# Designing a nanobody against the Hcp tube protein

A tryptophan, the only one in the target, sits in a loop on a surface rich in lysines and acidic residues. The target is Hcp, the tube protein of a type VI secretion system from Planctomycetota, and the binder is a nanobody.

Target sequence: MTRRSKGSKRPPRLVDVRPQRRTITFREERNSIMAVYLKFDSIDGACTDKGYEKWVMASNYNVLGTRQLMTSAGGGAQTSAERTTGSTVLGPIEAVMNTDKSTAKLLAHTFGGKMVKKVEIAETTTVGGKSELNNHFELSDVLLTLIQIGGDGRGNQQTRVLMMPTKIKHKYQEIDPKDGSLKGTVEGEYDSEAKVAK

Starting nanobody: QVQLQESGGGLVQPGGSLRLSCAASGFTLKNYPMRWYRQAPGEEREFVAFIQPFDVRINYADSVKGRFTISRDNGKNTLYLQMNSLKPEDTAVYFCVAILSNDNESWGQGTQVTVSS

Backbone model:
Amino acid sequence: MTRRSKGSKRPPRLVDVRPQRRTITFREERNSIMAVYLKFDSIDGACTDKGYEKWVMASNYNVLGTRQLMTSAGGGAQTSAERTTGSTVLGPIEAVMNTDKSTAKLLAHTFGGKMVKKVEIAETTTVGGKSELNNHFELSDVLLTLIQIGGDGRGNQQTRVLMMPTKIKHKYQEIDPKDGSLKGTVEGEYDSEAKVAK
Amino acid sequence: QVQLQESGGGLVQPGGSLRLSCAASGFTLKNYPMRWYRQAPGEEREFVAFIQPFDVRINYADSVKGRFTISRDNGKNTLYLQMNSLKPEDTAVYFCVAILSNDNESWGQGTQVTVSS
Repeated sequence: MTRRSKGSKRPPRLVDVRPQRRTITFREERNSIMAVYLKFDSIDGACTDKGYEKWVMASNYNVLGTRQLMTSAGGGAQTSAERTTGSTVLGPIEAVMNTDKSTAKLLAHTFGGKMVKKVEIAETTTVGGKSELNNHFELSDVLLTLIQIGGDGRGNQQTRVLMMPTKIKHKYQEIDPKDGSLKGTVEGEYDSEAKVAK
Repeated sequence: QVQLQESGGGLVQPGGSLRLSCAASGFTLKNYPMRWYRQAPGEEREFVAFIQPFDVRINYADSVKGRFTISRDNGKNTLYLQMNSLKPEDTAVYFCVAILSNDNESWGQGTQVTVSS
């Protein structure tokens, strides 16, 4: 039941109009398929992909955090210590998802000011018949601050949310796009209530 | 070649405990969603427990919450199911499953668990 039956596509080697891409030496289709899923704790979406049942299918996400830098009075250059004393703001974190059965509850949470205990963003890469978790974010104590629901009258319905968590965990797994082999995992974490990064 | 091999089943009295193991070969277990299913005689297969890649989410069937714990040891490439407070209703063949992709599942052969006095 995948939307894209993988297999080997006919590899066209040739069109030159697509300027980015790819690394490579190939003018062609990639050997990988990407997917993005969101899970809102206690709120079920309509996804039926194995391993992500009841998640929400998404088309994109954007994770944002900023650090305010303090400007030295008196015109001196900032020291390294001054640059590290500013405050951090997690979010807004954006997701654009398929509108599905989760949307009504997300709308109620947004307008009622009710937090979601945990939200996960999972991005997978499928290469060679194996779907690897490439990118994962765990957001804790999430306040939804915006919900936009739109449709085009042709069956394309999307729900966009902005999320403000108190804690973020990130896992990234490097995957060779040609053969799906795993090259390494790195992690990072920030907790705004404890003001601790790892 | 992807393979899963369950072990640790057996006969146990009600209230007892067992730990099932599922050794994986041919793939790195921590990178994939993993599940336990069970099937009692004459019944359909029933979901028991689920663990996402890197242990980022764990789910249980309501019938086993608080009694069963799914985990894995990535150094041994092995999935576990710790089963406590066993009831006769837990009697079944237990299967380990790796979700390699939406179109690609790998199943073990199963291990029998029997809970009876």

Structures and affinity changes alike are computed, by a model that predicts each variant's complex and judges its interface. Residues are numbered sequentially along each chain, not by an antibody scheme. Each step mutates the parent, the best design so far. The starting nanobody has no reliably predicted binding pose.

## Step 1: S101T

What happens when the binder's Ser101, in CDR3, gains a methyl group as threonine?

Predicted affinity falls. Neither version settles into a dependable pose, so contacts cannot say why, and serine stays.

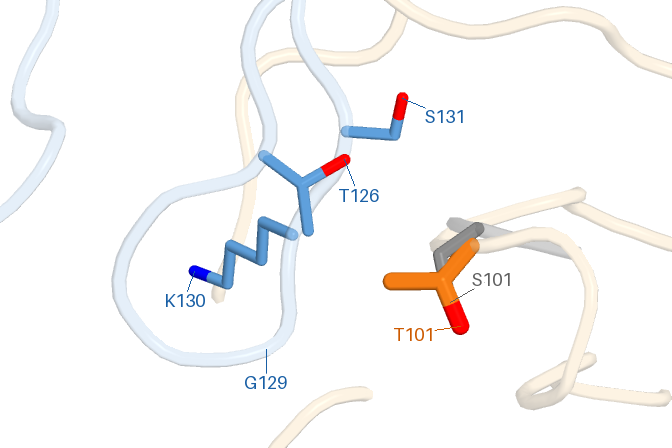
S101T near target Gly129, Lys130 and Ser131, with the old side chain gray, the new one orange and target residues blue. In every panel, a dashed line is a polar contact in that particular model; a bond that most other predictions lack is treated as absent in the text.

## Step 2: F50Q

How does the binder fare with glutamine in place of CDR2's aromatic Phe50?

Predicted affinity rises, and F50Q is kept. A credible pose emerges, with Gln50 resting against target Gly51 and hydrogen bonding to its backbone. Glycine leaves its main chain exposed, which probably suits an amide better than a phenyl ring.

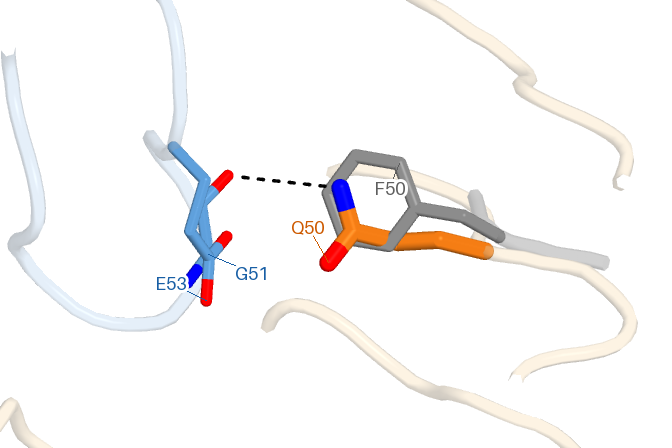
F50Q with target Gly51 and Glu53.

## Step 3: N31R

What does arginine do in place of Asn31 in CDR1?

It raises predicted affinity and joins the parent. Asparagine touches only target Leu182. Arginine keeps that contact, lies against Glu132 in a salt bridge, and hydrogen bonds to the Gly180 backbone, so both length and charge seem useful. Meanwhile, binder Phe54 shifts its packing from target Lys171 to Leu182, and binder Val56 meets target Leu133.

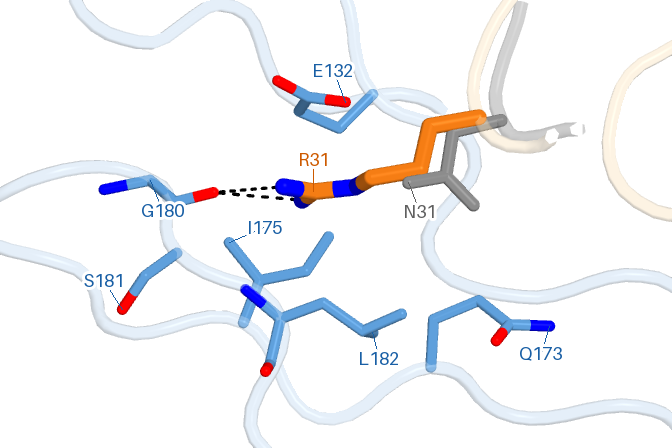
N31R with target Glu132, Gly180 and Leu182.

## Step 4: R57F

What if CDR2's Arg57 becomes phenylalanine?

Predicted affinity falls sharply, and the mutation is dropped. Arginine lies against target Lys39 and forms a salt bridge with Glu120, although the like-charged Lys118 is close. With phenylalanine the pose becomes uncertain, suggesting that the bridge outweighs any repulsion.

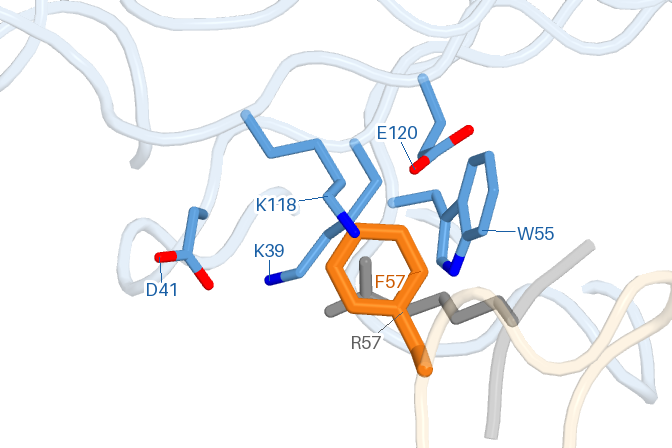
R57F with target Lys39, Lys118 and Glu120.

## Step 5: N102K

How does lysine compare with Asn102 in CDR3?

Predicted affinity holds about level, so the parent stands. Both residues touch target Asp49, but lysine forms no salt bridge and loses asparagine's hydrogen bond to the Lys50 backbone. Binder Gln50 and Ser101 also lose backbone hydrogen bonds to the target. Why this costs so little is unclear.

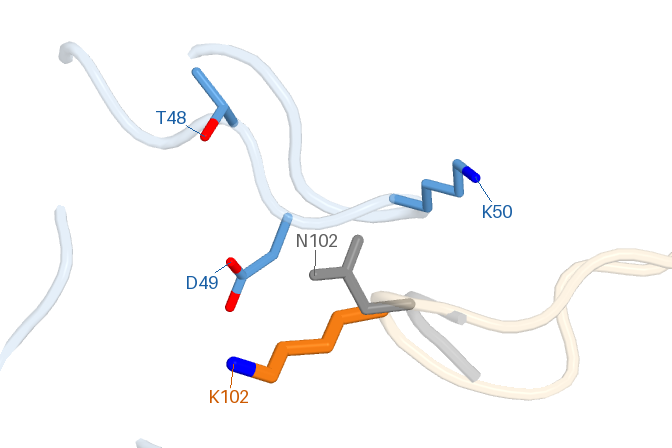
N102K with target Asp49 and Lys50.

## Step 6: N102Y

And with tyrosine at that same position?

Predicted affinity falls steeply, and no trustworthy pose remains. Losing the hydrogen bond to target Lys50 seems insufficient as a cause, since lysine loses it too. More likely, a rigid ring fits poorly where a flexible chain can adapt. Asn102 stays.

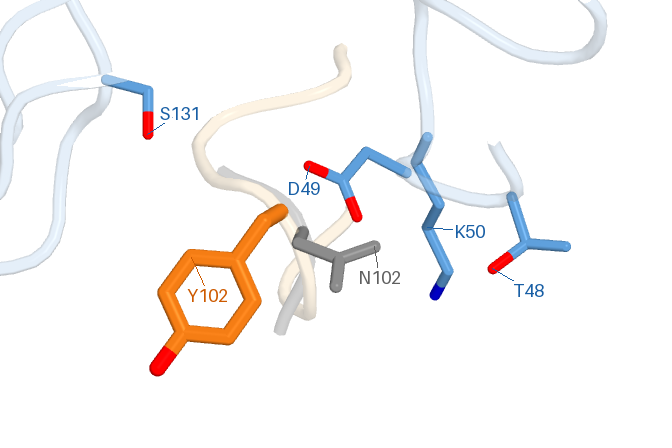
N102Y laid onto the parent's pose, with target Asp49 and Lys50.

## Step 7: P53V

What follows when valine replaces CDR2's Pro53?

Predicted affinity falls, so proline remains. Both touch target Leu133, but the neighboring binder Phe54 loses its backbone hydrogen bond to Lys171 and leaves Leu182 to lean on Leu133 and Lys171. Binder Arg31 also stops packing against Glu132. Proline's constrained backbone may hold the loop in position.

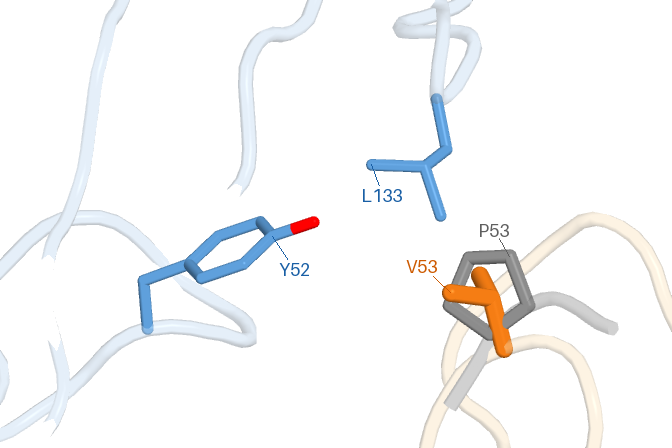
P53V with target Tyr52 and Leu133.

## Step 8: R31Y

How does tyrosine perform in place of the binder's Arg31?

The result is a large fall in predicted affinity, and arginine is retained. Tyrosine contacts target Gln173 and Leu182 but gives up the Glu132 salt bridge and the Gly180 hydrogen bond. Binder Phe54 swaps Leu182 for Lys171, and Val56 leaves Leu133. Size alone apparently cannot replace arginine's polar interactions.

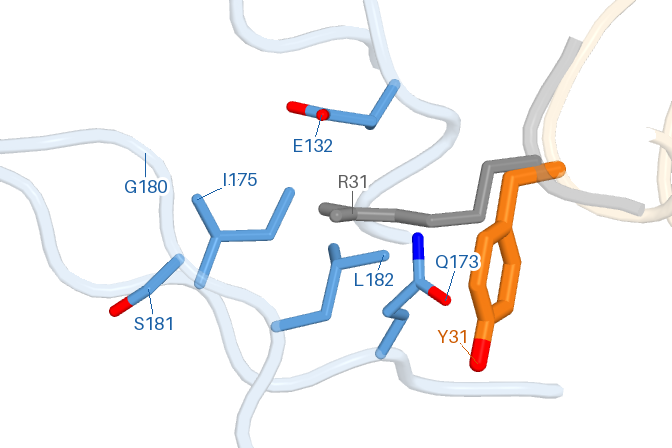
R31Y with target Glu132, Gln173, Gly180 and Leu182.

## Step 9: Q52M

What comes of exchanging CDR2's Gln52 for methionine?

Predicted affinity rises, making this the new parent. Glutamine hydrogen bonds to the backbone of target Gly51, whereas methionine nestles against Gly51 and Tyr52. With binder Gln50 already bonding to that backbone, a flexible nonpolar chain beside the aromatic residue may be worth more than a second amide.

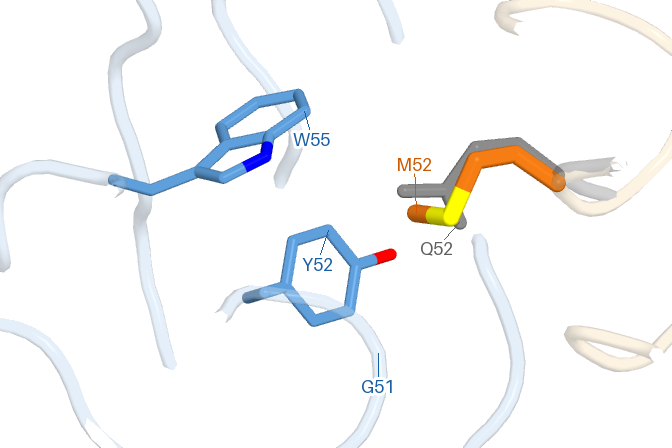
Q52M with target Gly51, Tyr52 and Trp55.

## Step 10: S101Q

What does the longer glutamine do at the binder's Ser101?

Predicted affinity barely moves, and serine stays. Glutamine preserves the hydrogen bond to target Gly129's backbone but loses contact with Lys130. Binder Asn102 now bonds to the Lys50 backbone through its own main chain, Gln50 loses its bond to Gly51, Met52 leaves Gly51, and Glu105 nears the like-charged target Glu53. The rearrangement brings no net gain.

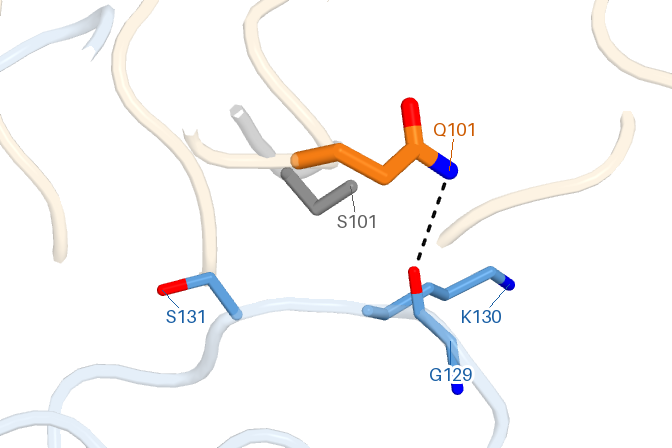
S101Q with target Gly129 and Lys130.

## Step 11: R31Y

How does tyrosine at binder position 31 fare with Met52 present?

Again predicted affinity falls a long way, and the parent is unchanged. Tyrosine reaches target Gln173 and Leu182 while forfeiting Glu132 and Gly180. Binder Phe54 gains Lys171 and Thr185 as packing partners but loses Leu182 and its backbone bond to Lys171, and Val56 leaves Leu133. The preference for arginine holds in both backgrounds.

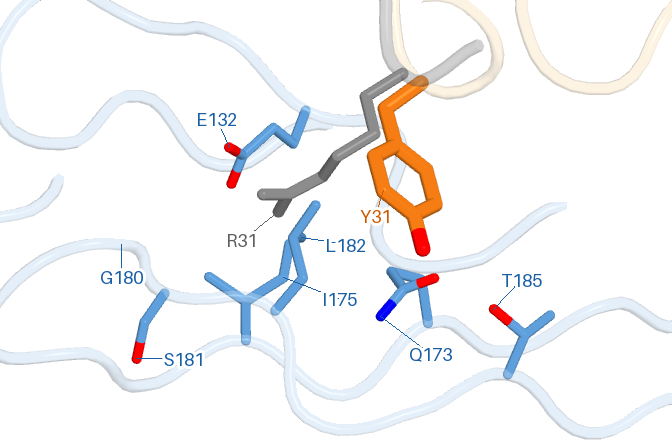
R31Y with target Glu132, Gln173, Leu182 and Thr185.

## Step 12: I99E

What is the effect of glutamate at CDR3's Ile99?

Predicted affinity falls heavily, so isoleucine stays. It rests against target Lys50, whereas the glutamate variant cannot be placed with confidence. Lysine has a long hydrocarbon stem, and this position probably needs to cover it more than to match the charged tip.

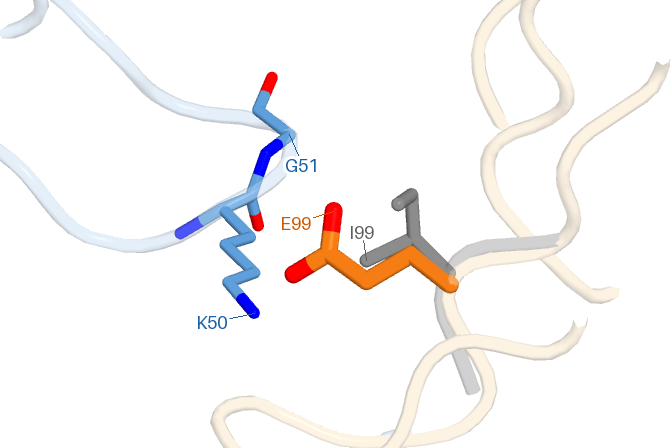
I99E laid onto the parent's pose, with target Lys50 and Gly51.

## Step 13: L100D

What about aspartate in place of CDR3's Leu100?

A steep fall in predicted affinity follows, with no reliable pose, and leucine is kept. Leu100 hydrogen bonds to target Ser131 backbone to backbone, which aspartate could in principle also do. The contacts leave the loss unexplained, though aspartate may disfavor the required loop shape.

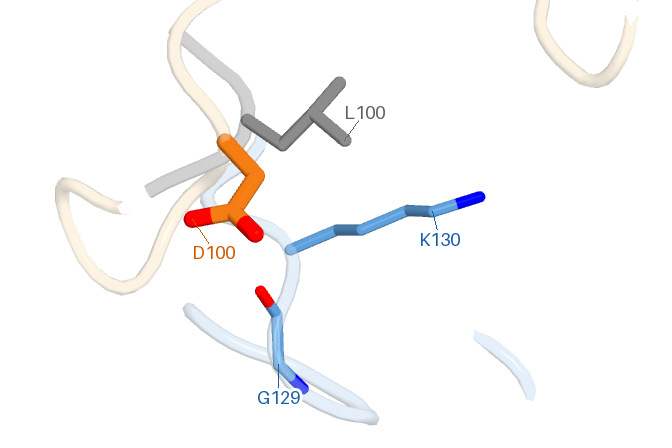
L100D laid onto the parent's pose, with target Gly129 and Lys130.

## Step 14: E105K

How does the interface respond to reversing the charge of CDR3's Glu105?

Predicted affinity falls sharply, and the mutation is discarded. Glutamate lies alongside target Lys50 in a salt bridge. Lysine would turn that attraction into repulsion, a likely reason the model no longer finds a convincing pose.

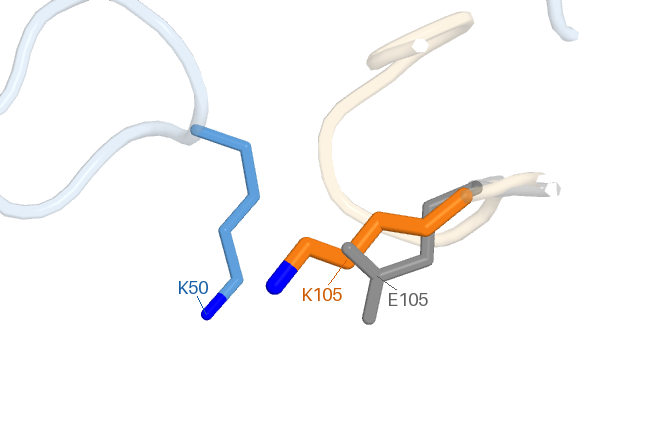
E105K with target Lys50.

## Step 15: P53L

How does leucine do at the binder's Pro53?

Predicted affinity falls by a wide margin, leaving proline in place. Leucine still touches target Leu133, but binder Phe54 moves onto Leu133, losing Leu182 and its backbone bond to Lys171, while Val56 loses Leu133. Valine disturbs Phe54 similarly, supporting the inference that proline shapes the loop.

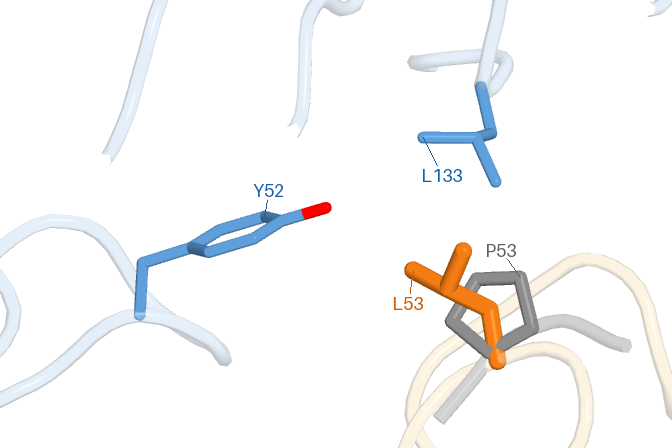
P53L with target Tyr52 and Leu133.

## Step 16: Y32R

What happens when CDR1's Tyr32 becomes arginine?

Predicted affinity falls greatly, and tyrosine stays. Tyrosine lies against target Lys130 and Glu132 and hydrogen bonds to the latter. Arginine keeps Lys130, bonds to the Ser131 backbone and forms a salt bridge with Glu132, but no longer packs against it. Binder Gln50, Met52 and Ser101 also lose interactions. These contacts explain the loss only partly; perhaps a second arginine beside Arg31 and target Lys130 crowds positive charge.

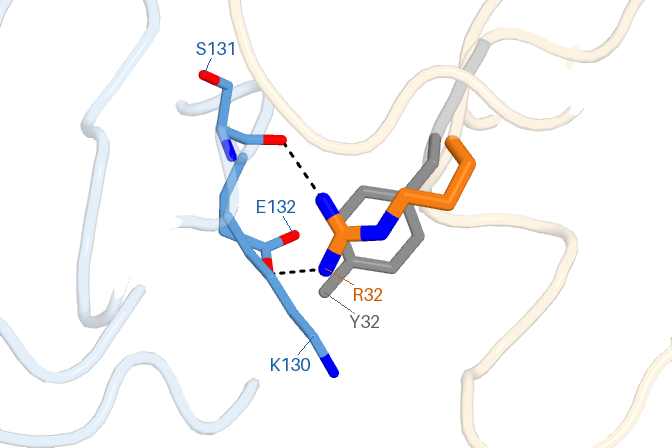
Y32R with target Lys130, Ser131 and Glu132.

## Step 17: S101Y

What does tyrosine do at the binder's Ser101?

Predicted affinity is essentially unchanged, so the parent stands. Tyrosine lies against target Gly129 and Lys130, giving up serine's hydrogen bond to Gly129, and binder Leu100 gains contact with Lys130. Binder Gln50, Met52, Asn102 and Glu105 shift as they do with glutamine here. New packing may offset the losses.

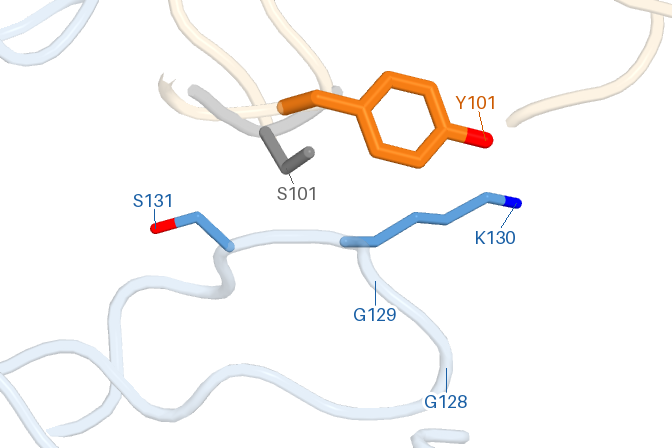
S101Y with target Gly129 and Lys130.

## The resulting nanobody

The best design carries F50Q, N31R and Q52M. Its predicted affinity is far above that of the start, though the modelled interface is only moderately confident.

Final sequence: QVQLQESGGGLVQPGGSLRLSCAASGFTLKRYPMRWYRQAPGEEREFVAQIMPFDVRINYADSVKGRFTISRDNGKNTLYLQMNSLKPEDTAVYFCVAILSNDNESWGQGTQVTVSS

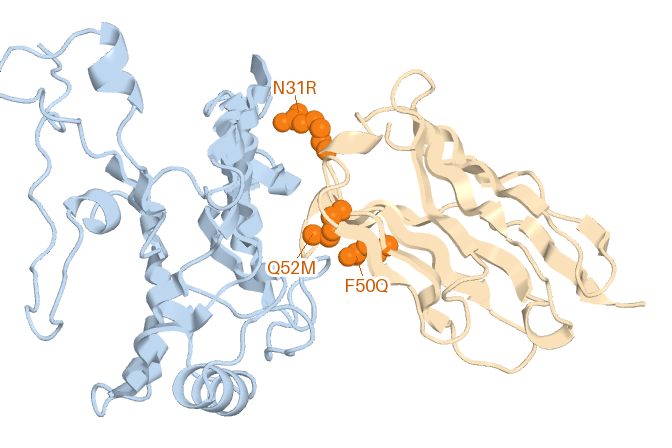
The final complex, with the target pale blue, the binder pale orange and side chains that differ from the start as orange spheres.

## What Hcp wants from a binder

The predictions favor three well-placed charges on the binder: Arg31 toward target Glu132, Arg57 toward Glu120 and Asp41, and Glu105 toward Lys50. Around target Gly51 and Tyr52, they favor an amide at binder position 50 and a flexible nonpolar chain at 52.

They also favor keeping the binder's Tyr32 against Lys130 and Glu132, Ile99 against Lys50, and Leu100 beside the Ser131 strand. Pro53 appears to position Phe54 against target Leu182 and the hydrogen bond to Lys171. Binder position 101 accepts glutamine or tyrosine, and 102 accepts lysine, all without predicted gain.

The predictions argue against aromatic rings at binder positions 31, 57 and 102, acids at 99 and 100, positive charge at 32 and 105, and valine or leucine at 53. An opposite charge nearby on the target does not by itself justify a charged mutation, especially where the existing side chain already fits closely.